A nanobody against a Methanobacterium ABM domain protein

The target was an ABM domain-containing protein from Methanobacterium, possibly just one domain of it.

Target sequence: MVHVLGQLKLESYTKWKTFFDERSATRKESGSKEAHLFRNLDDQNEVMILFEWDNIENARKYMESDNLRKYLQNAGAQIINITYLDEQETTV

The binder was a nanobody, numbered here sequentially along its chain.

Starting sequence: QVQLQESGGGLVQAGGSLRLSCAASGITFKDNILAWYRQTPGKQRERIAIILDTGITRYVDSVKGRFTISRDDAKNTMYLQMNSLIPEDTAVYYCNLEDYTKNGLEDFWGRGTQVTVSS

Predicted complex (target, then binder):
Amino acid sequence: MVHVLGQLKLESYTKWKTFFDERSATRKESGSKEAHLFRNLDDQNEVMILFEWDNIENARKYMESDNLRKYLQNAGAQIINITYLDEQETTV
Amino acid sequence: QVQLQESGGGLVQAGGSLRLSCAASGITFKDNILAWYRQTPGKQRERIAIILDTGITRYVDSVKGRFTISRDDAKNTMYLQMNSLIPEDTAVYYCNLEDYTKNGLEDFWGRGTQVTVSS
């Protein structure tokens, strides 16, 4: 189990959200377990998604694929950054 | 013009094997998600196997362990190896490609190939 933080710049949140929702089955089949979607309060056309993925190999295959790049281009989204994370702890 | 064309169907005895092929023209399989569907009269088309652009495969429970989906992107061809066939597998089998290059998601379908499994 690994976490992946994706940061995207969007032409239109509403358009991108439709594409993001339609991609849900493909993400699940690719190994995604959970996605927490955040919208930047200072730039509403920027989002961060914190994914939980089954393993690092599947996460890299999905995130680095040309298929995803083409899908995001059609959604009007540009990848700012993708970070692969090993969770250390949850605390207060 | 995109065309998908299935081949390899036919009549086979229960317990037998068939290998279906799907070849494409006007579109490349590389970077696309591919699947096999089947349909019996009066029922909705069912996706039985999928192979992602990443190489990950998934199967419905009824074919898992008996059917194997594969792809050869260099030959622009997808395959379905069907082993230990049973009469329930009798259906028209369709090749499917999901293309993300136009208006998000667009599906392309072959014309289908009949598989008949006799007892």

The site was a mostly helical surface formed by two stretches of the target, K15 to S30 and N58 to N74. Every structure and binding outcome here was computed, and none was measured. The starting design had no dependable modelled pose. Each step changed the incumbent, the best design up to that point.

1. Versus the incumbent, K102A/G104D was predicted to bind about equally well. These changes removed a positive charge from CDR3 and added a negative one. Neither design docked convincingly, so no contacts could explain the tie, and the starting design stayed.

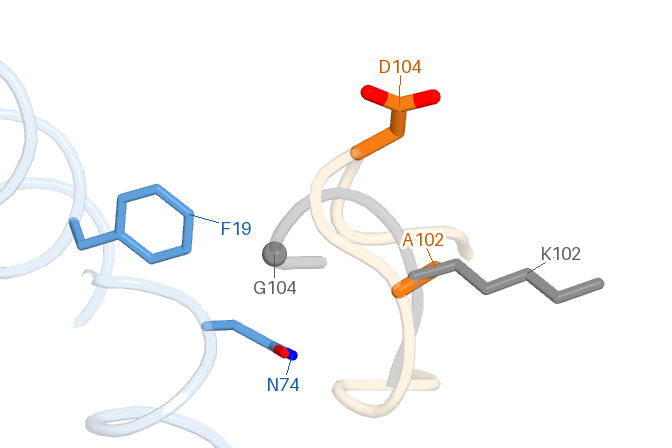
K102A/G104D near target F19 and N74, with old side chains in gray, new ones in orange and target residues in blue. The close-ups each come from a single predicted structure, whose polar contacts are dashed; some don't hold up in repeat predictions, and the text doesn't count them.

2. With Y100W/T101N, recognition of the target was expected to deteriorate. CDR3 received a larger aromatic ring and a polar amide in place of a small branched side chain. With the pose still uncertain, the cause was unclear, and both changes were dropped.

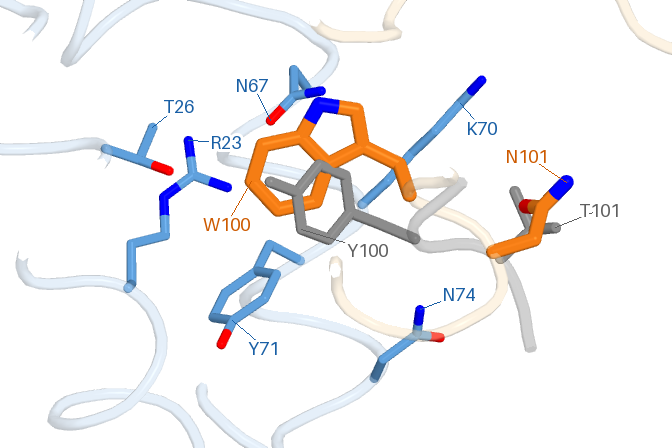
Y100W/T101N with target R23, T26, N67, K70, Y71 and N74.

3. Under D31G/L52F/I56N, predicted affinity decreased. CDR1 lost an acid, while in CDR2 one aliphatic residue became aromatic and another polar. No reliable interface emerged to tell their effects apart, and none was kept.

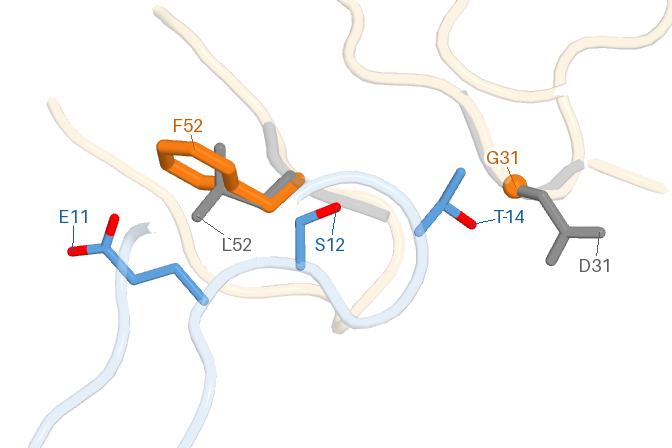
L52F and D31G near target E11, S12 and T14, with the old binder laid onto the new pose.

4. Modelled binding under N32T/I56H/G104Q was impaired. The changes touched all three loops, replacing a hydrophobic residue in CDR2 and a flexible glycine in CDR3 with polar ones. Again there were no trustworthy contacts to interpret, and the incumbent stood.

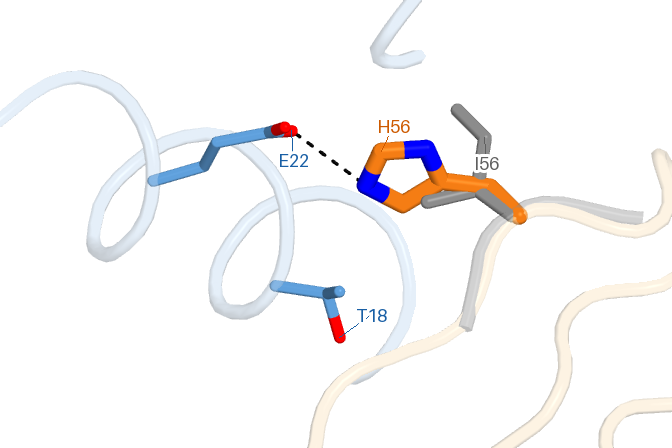
I56H near target T18 and E22, with the old binder laid onto the new pose.

5. In the D53S/Y100R variant, the computed bond with the target was weaker than in the incumbent. CDR2 lost an acid and CDR3 exchanged a ring for a flexible cation. The added positive charge brought no settled pose, and the variant was discarded.

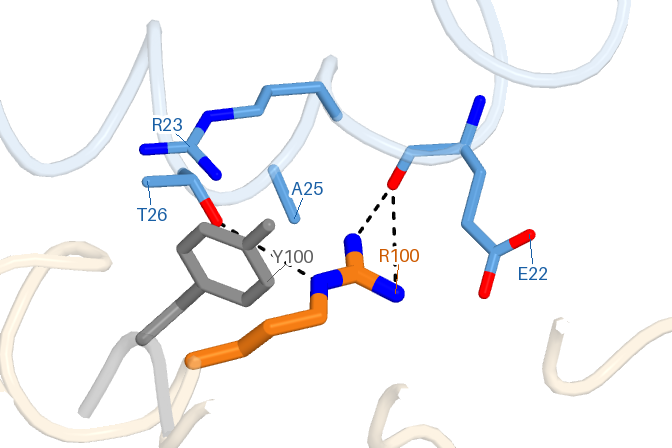
Y100R with target E22, R23, A25 and T26.

6. Given D31T/T101V, the model expected greatly improved binding. A well-defined pose appeared, in which CDR1's T31 packed against target D66, made a backbone hydrogen bond to N67 and hydrogen-bonded to K70. V101 in CDR3 only grazed target F19 and N74. Removing an acid beside D66 may have relieved repulsion, although the glycine in step 3 had not sufficed alongside its two CDR2 changes. Neither change was tested alone, and both entered the new incumbent.

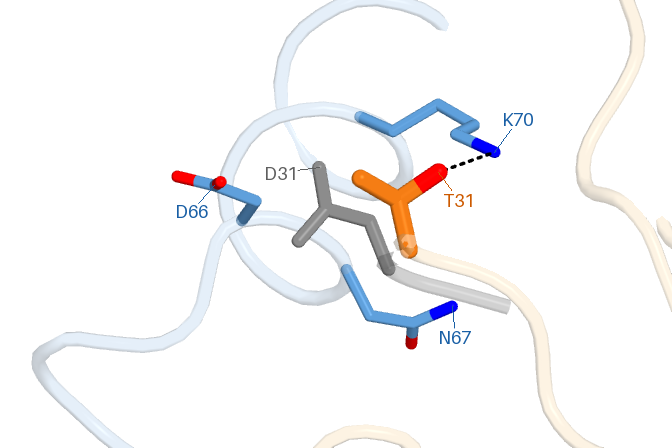
D31T with target D66, N67 and K70.

7. Against this incumbent, I33P/G104S was predicted to bind far worse. I33 in CDR1 had packed against target N67, and G104 in CDR3 had brushed F19 and E22, but the variant had no reliable pose. Proline restricts the backbone and glycine permits unusual turns, so either change might have distorted a loop. Both were rejected.

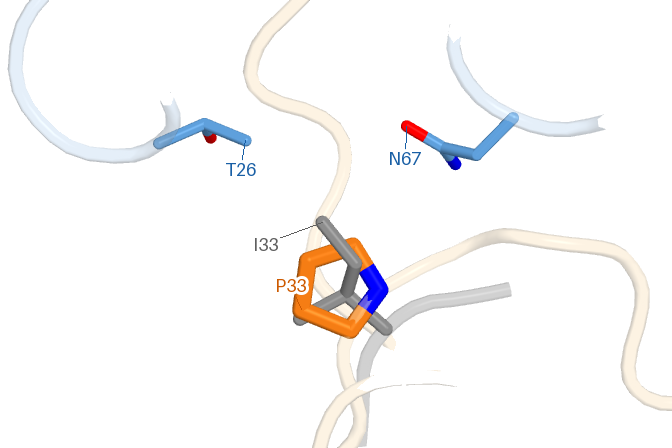
I33P near target T26 and N67, with the variant laid onto the earlier design's pose.

8. With D53S/N103D, computed recognition deteriorated sharply. D53 in CDR2 had packed against target N67 and hydrogen-bonded to its backbone, while N103 in CDR3 had only skimmed F19. The pose became uncertain. Serine may have been too short to replace the aspartate, though the new CDR3 acid could also have hurt. The incumbent remained.

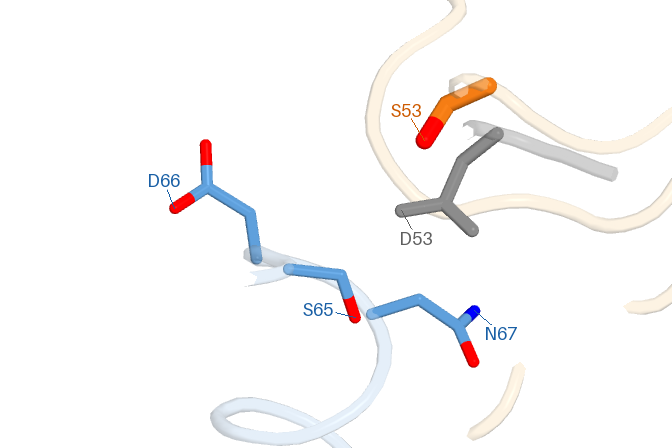
D53S near target S65, D66 and N67, with the variant laid onto the earlier design's pose.

9. Under R58H/D99E, predicted affinity increased. H58 in CDR2 preserved the arginine's packing on target E29 and its hydrogen bond to that residue's backbone, so this role did not seem to need a long cation. E99 in CDR3 kept the salt bridge to target K70, with a longer reach. Elsewhere, the binder's Y100 gained packing on target F19, while its I56 lost packing on target N58. A slight reseating may have helped, but neither change could be credited alone. Both were carried forward.

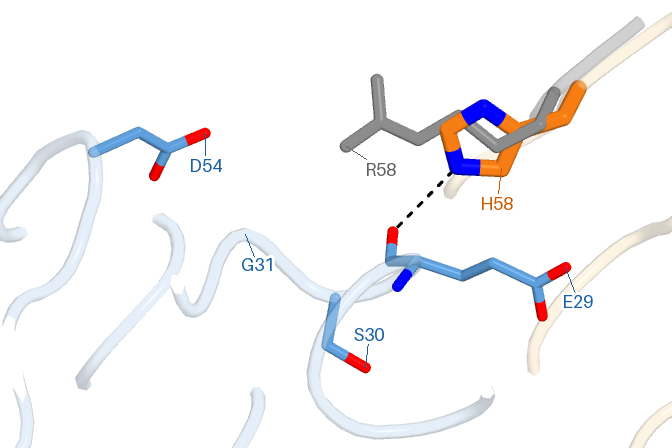
R58H with target E29, S30, G31 and D54.

10. Modelled binding under K30R/K102E was roughly preserved. In CDR1, a glancing contact with target D66 became a salt bridge. In CDR3, position 102 lost its backbone hydrogen bond to target N74 and merely brushed K15, F19 and N74. Gain and loss may have cancelled, and the incumbent was retained.

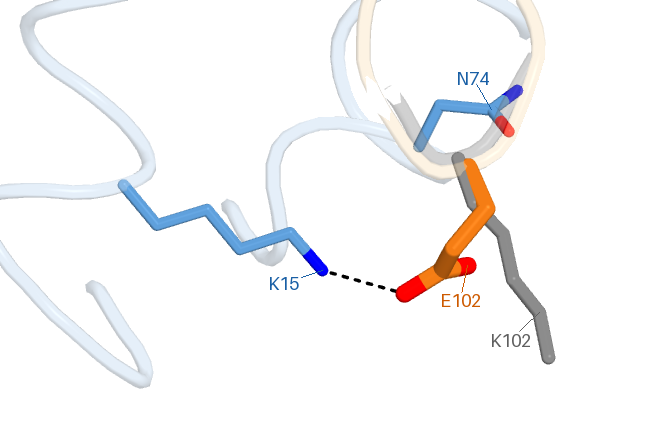
K102E with target K15 and N74.

11. In the L52M/I56F variant, the predicted bond was much weaker than in the incumbent. These CDR2 residues had packed closely, L52 on target E29 and S30, and I56 on S30. Afterwards no pose was dependable. Both replacements were hydrophobic, which suggested that shape mattered here as well as greasiness. Neither was kept.

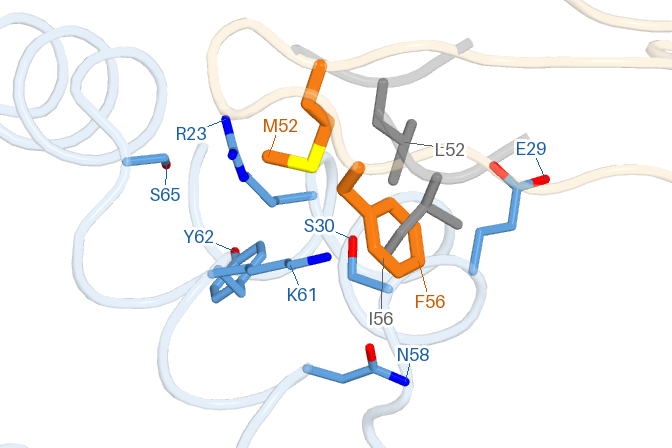
I56F/L52M with target R23, E29, S30, N58, K61, Y62 and S65.

12. Given I50V/L52F, the model expected greatly diminished binding. In CDR2, I50 had only grazed target E29, whereas L52 had rested against E29 and S30. The variant did not dock convincingly and was dropped. A rigid ring may have fitted the leucine's space poorly, consistent with step 3, though trimming I50 could also have removed support from the loop.

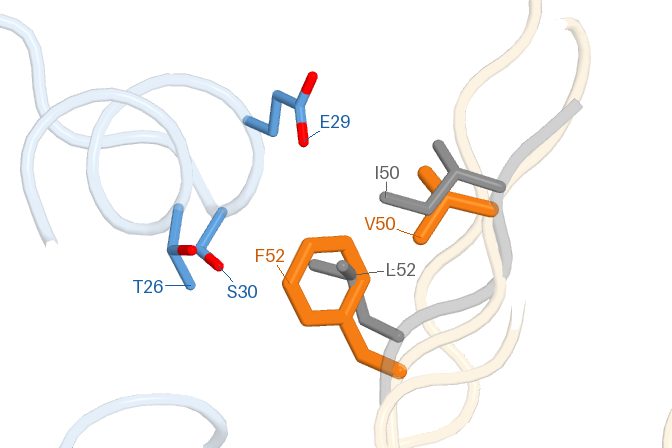
L52F/I50V with target T26, E29 and S30.

13. Versus the incumbent, T31G/N103R was predicted to bind about as well. G31 in CDR1 lost the packing on target D66 but kept the backbone hydrogen bond to N67, which needs no side chain. R103 in CDR3 touched target F19 as lightly as the asparagine had. Lacking an acid at binder position 31 may thus have mattered more than having threonine. The incumbent stayed.

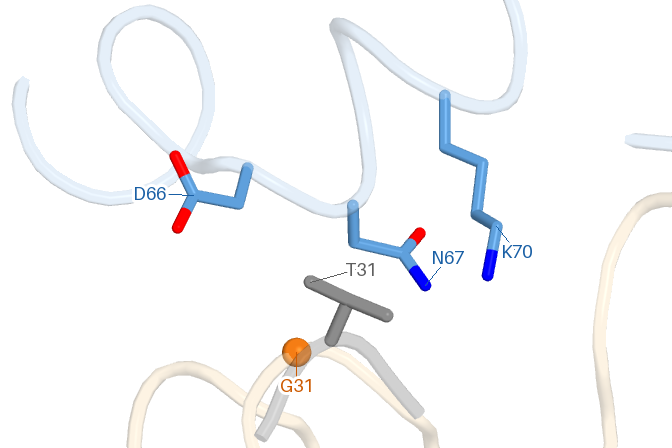
T31G with target D66, N67 and K70.

14. With F29I/K30R/D107Q, recognition was expected to improve. Binder positions 29 in CDR1 and 107 in CDR3 made no steady target contact before or after. R30 lost the lysine's light touch on target D66 and did not repeat the salt bridge of step 10. The binder's D53 also lost its hydrogen bond to the target N67 backbone. The contacts did not explain the gain, which might have come from loop shape or overall charge. All three changes joined the incumbent.

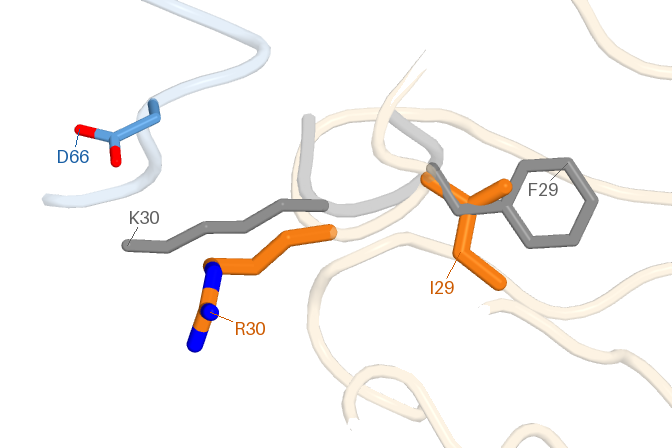
K30R and F29I with target D66.

15. Under L52R/K102T, predicted affinity fell steeply. L52 in CDR2 had packed on target E29 and S30, and K102 in CDR3 had made a backbone hydrogen bond to N74. The variant lost its clear pose and was rejected, even though arginine could in principle pair with E29. Position 102 had accepted other residues in steps 1 and 10, so the leucine's loss was the likelier cause.

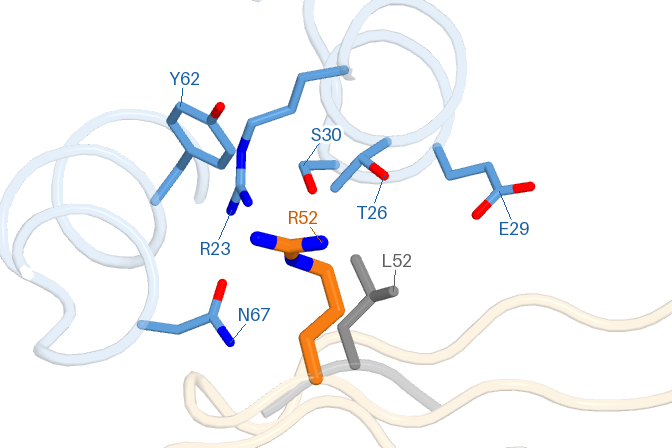
L52R with target R23, T26, E29, S30, Y62 and N67.

16. Modelled binding under D53S/L105S was severely impaired. D53 in CDR2 had packed on target N67, and L105 in CDR3 on target E22. Two small polar side chains probably left those surfaces poorly covered, and no reliable pose survived. Every variant with D53S had fared worse, but always with a second change, so the blame remained shared. The incumbent stood.

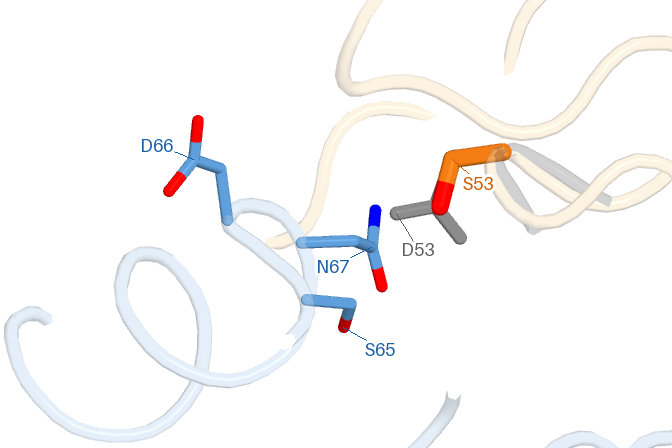
D53S near target S65, D66 and N67, with the variant laid onto the earlier design's pose.

The best design was the one from step 14, carrying F29I/K30R/D31T/R58H/D99E/T101V/D107Q. It was predicted to bind far better than the start, with a well-defined interface.

Final sequence: QVQLQESGGGLVQAGGSLRLSCAASGITIRTNILAWYRQTPGKQRERIAIILDTGITHYVDSVKGRFTISRDDAKNTMYLQMNSLIPEDTAVYYCNLEEYVKNGLEQFWGRGTQVTVSS

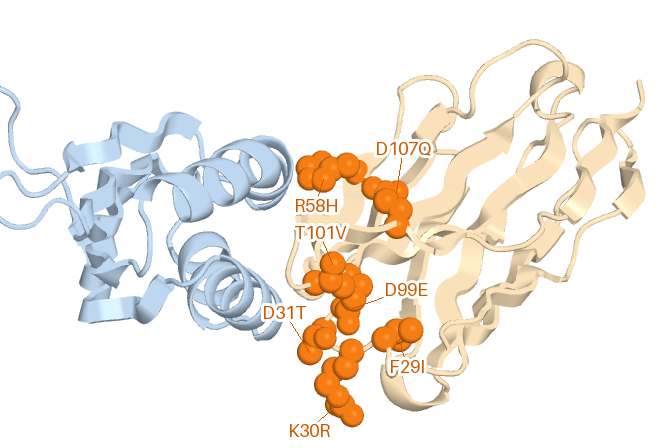
The final complex, with the target in pale blue, the binder in pale orange and side chains that differ from the start as orange spheres.

The predictions favored a binder that spanned both helical stretches. At target D66, N67 and K70, they favored a small neutral residue at binder position 31, I33 and D53 packed against N67, and an acid at 99 paired with K70. At target E29 and S30, they favored branched aliphatic side chains at 52 and 56, a hydrogen-bonding residue such as histidine at 58, and a salt bridge from framework R47 to E29. The binder's T54 rested on target K61.

In CDR3, Y100 suited its mixed surroundings, packing on target F19, Y71 and N74 while hydrogen-bonding to R23. L105 covered target E22, and K102 made a backbone hydrogen bond to N74.

The predictions argued against replacing binder L52, I56 or Y100, shrinking D53 or L105 to serine, putting proline at 33, or keeping an acid at 31. Because changes always came in groups, these cautions were inferences, best supported at 52, 53 and 56, where every variant tried fared worse.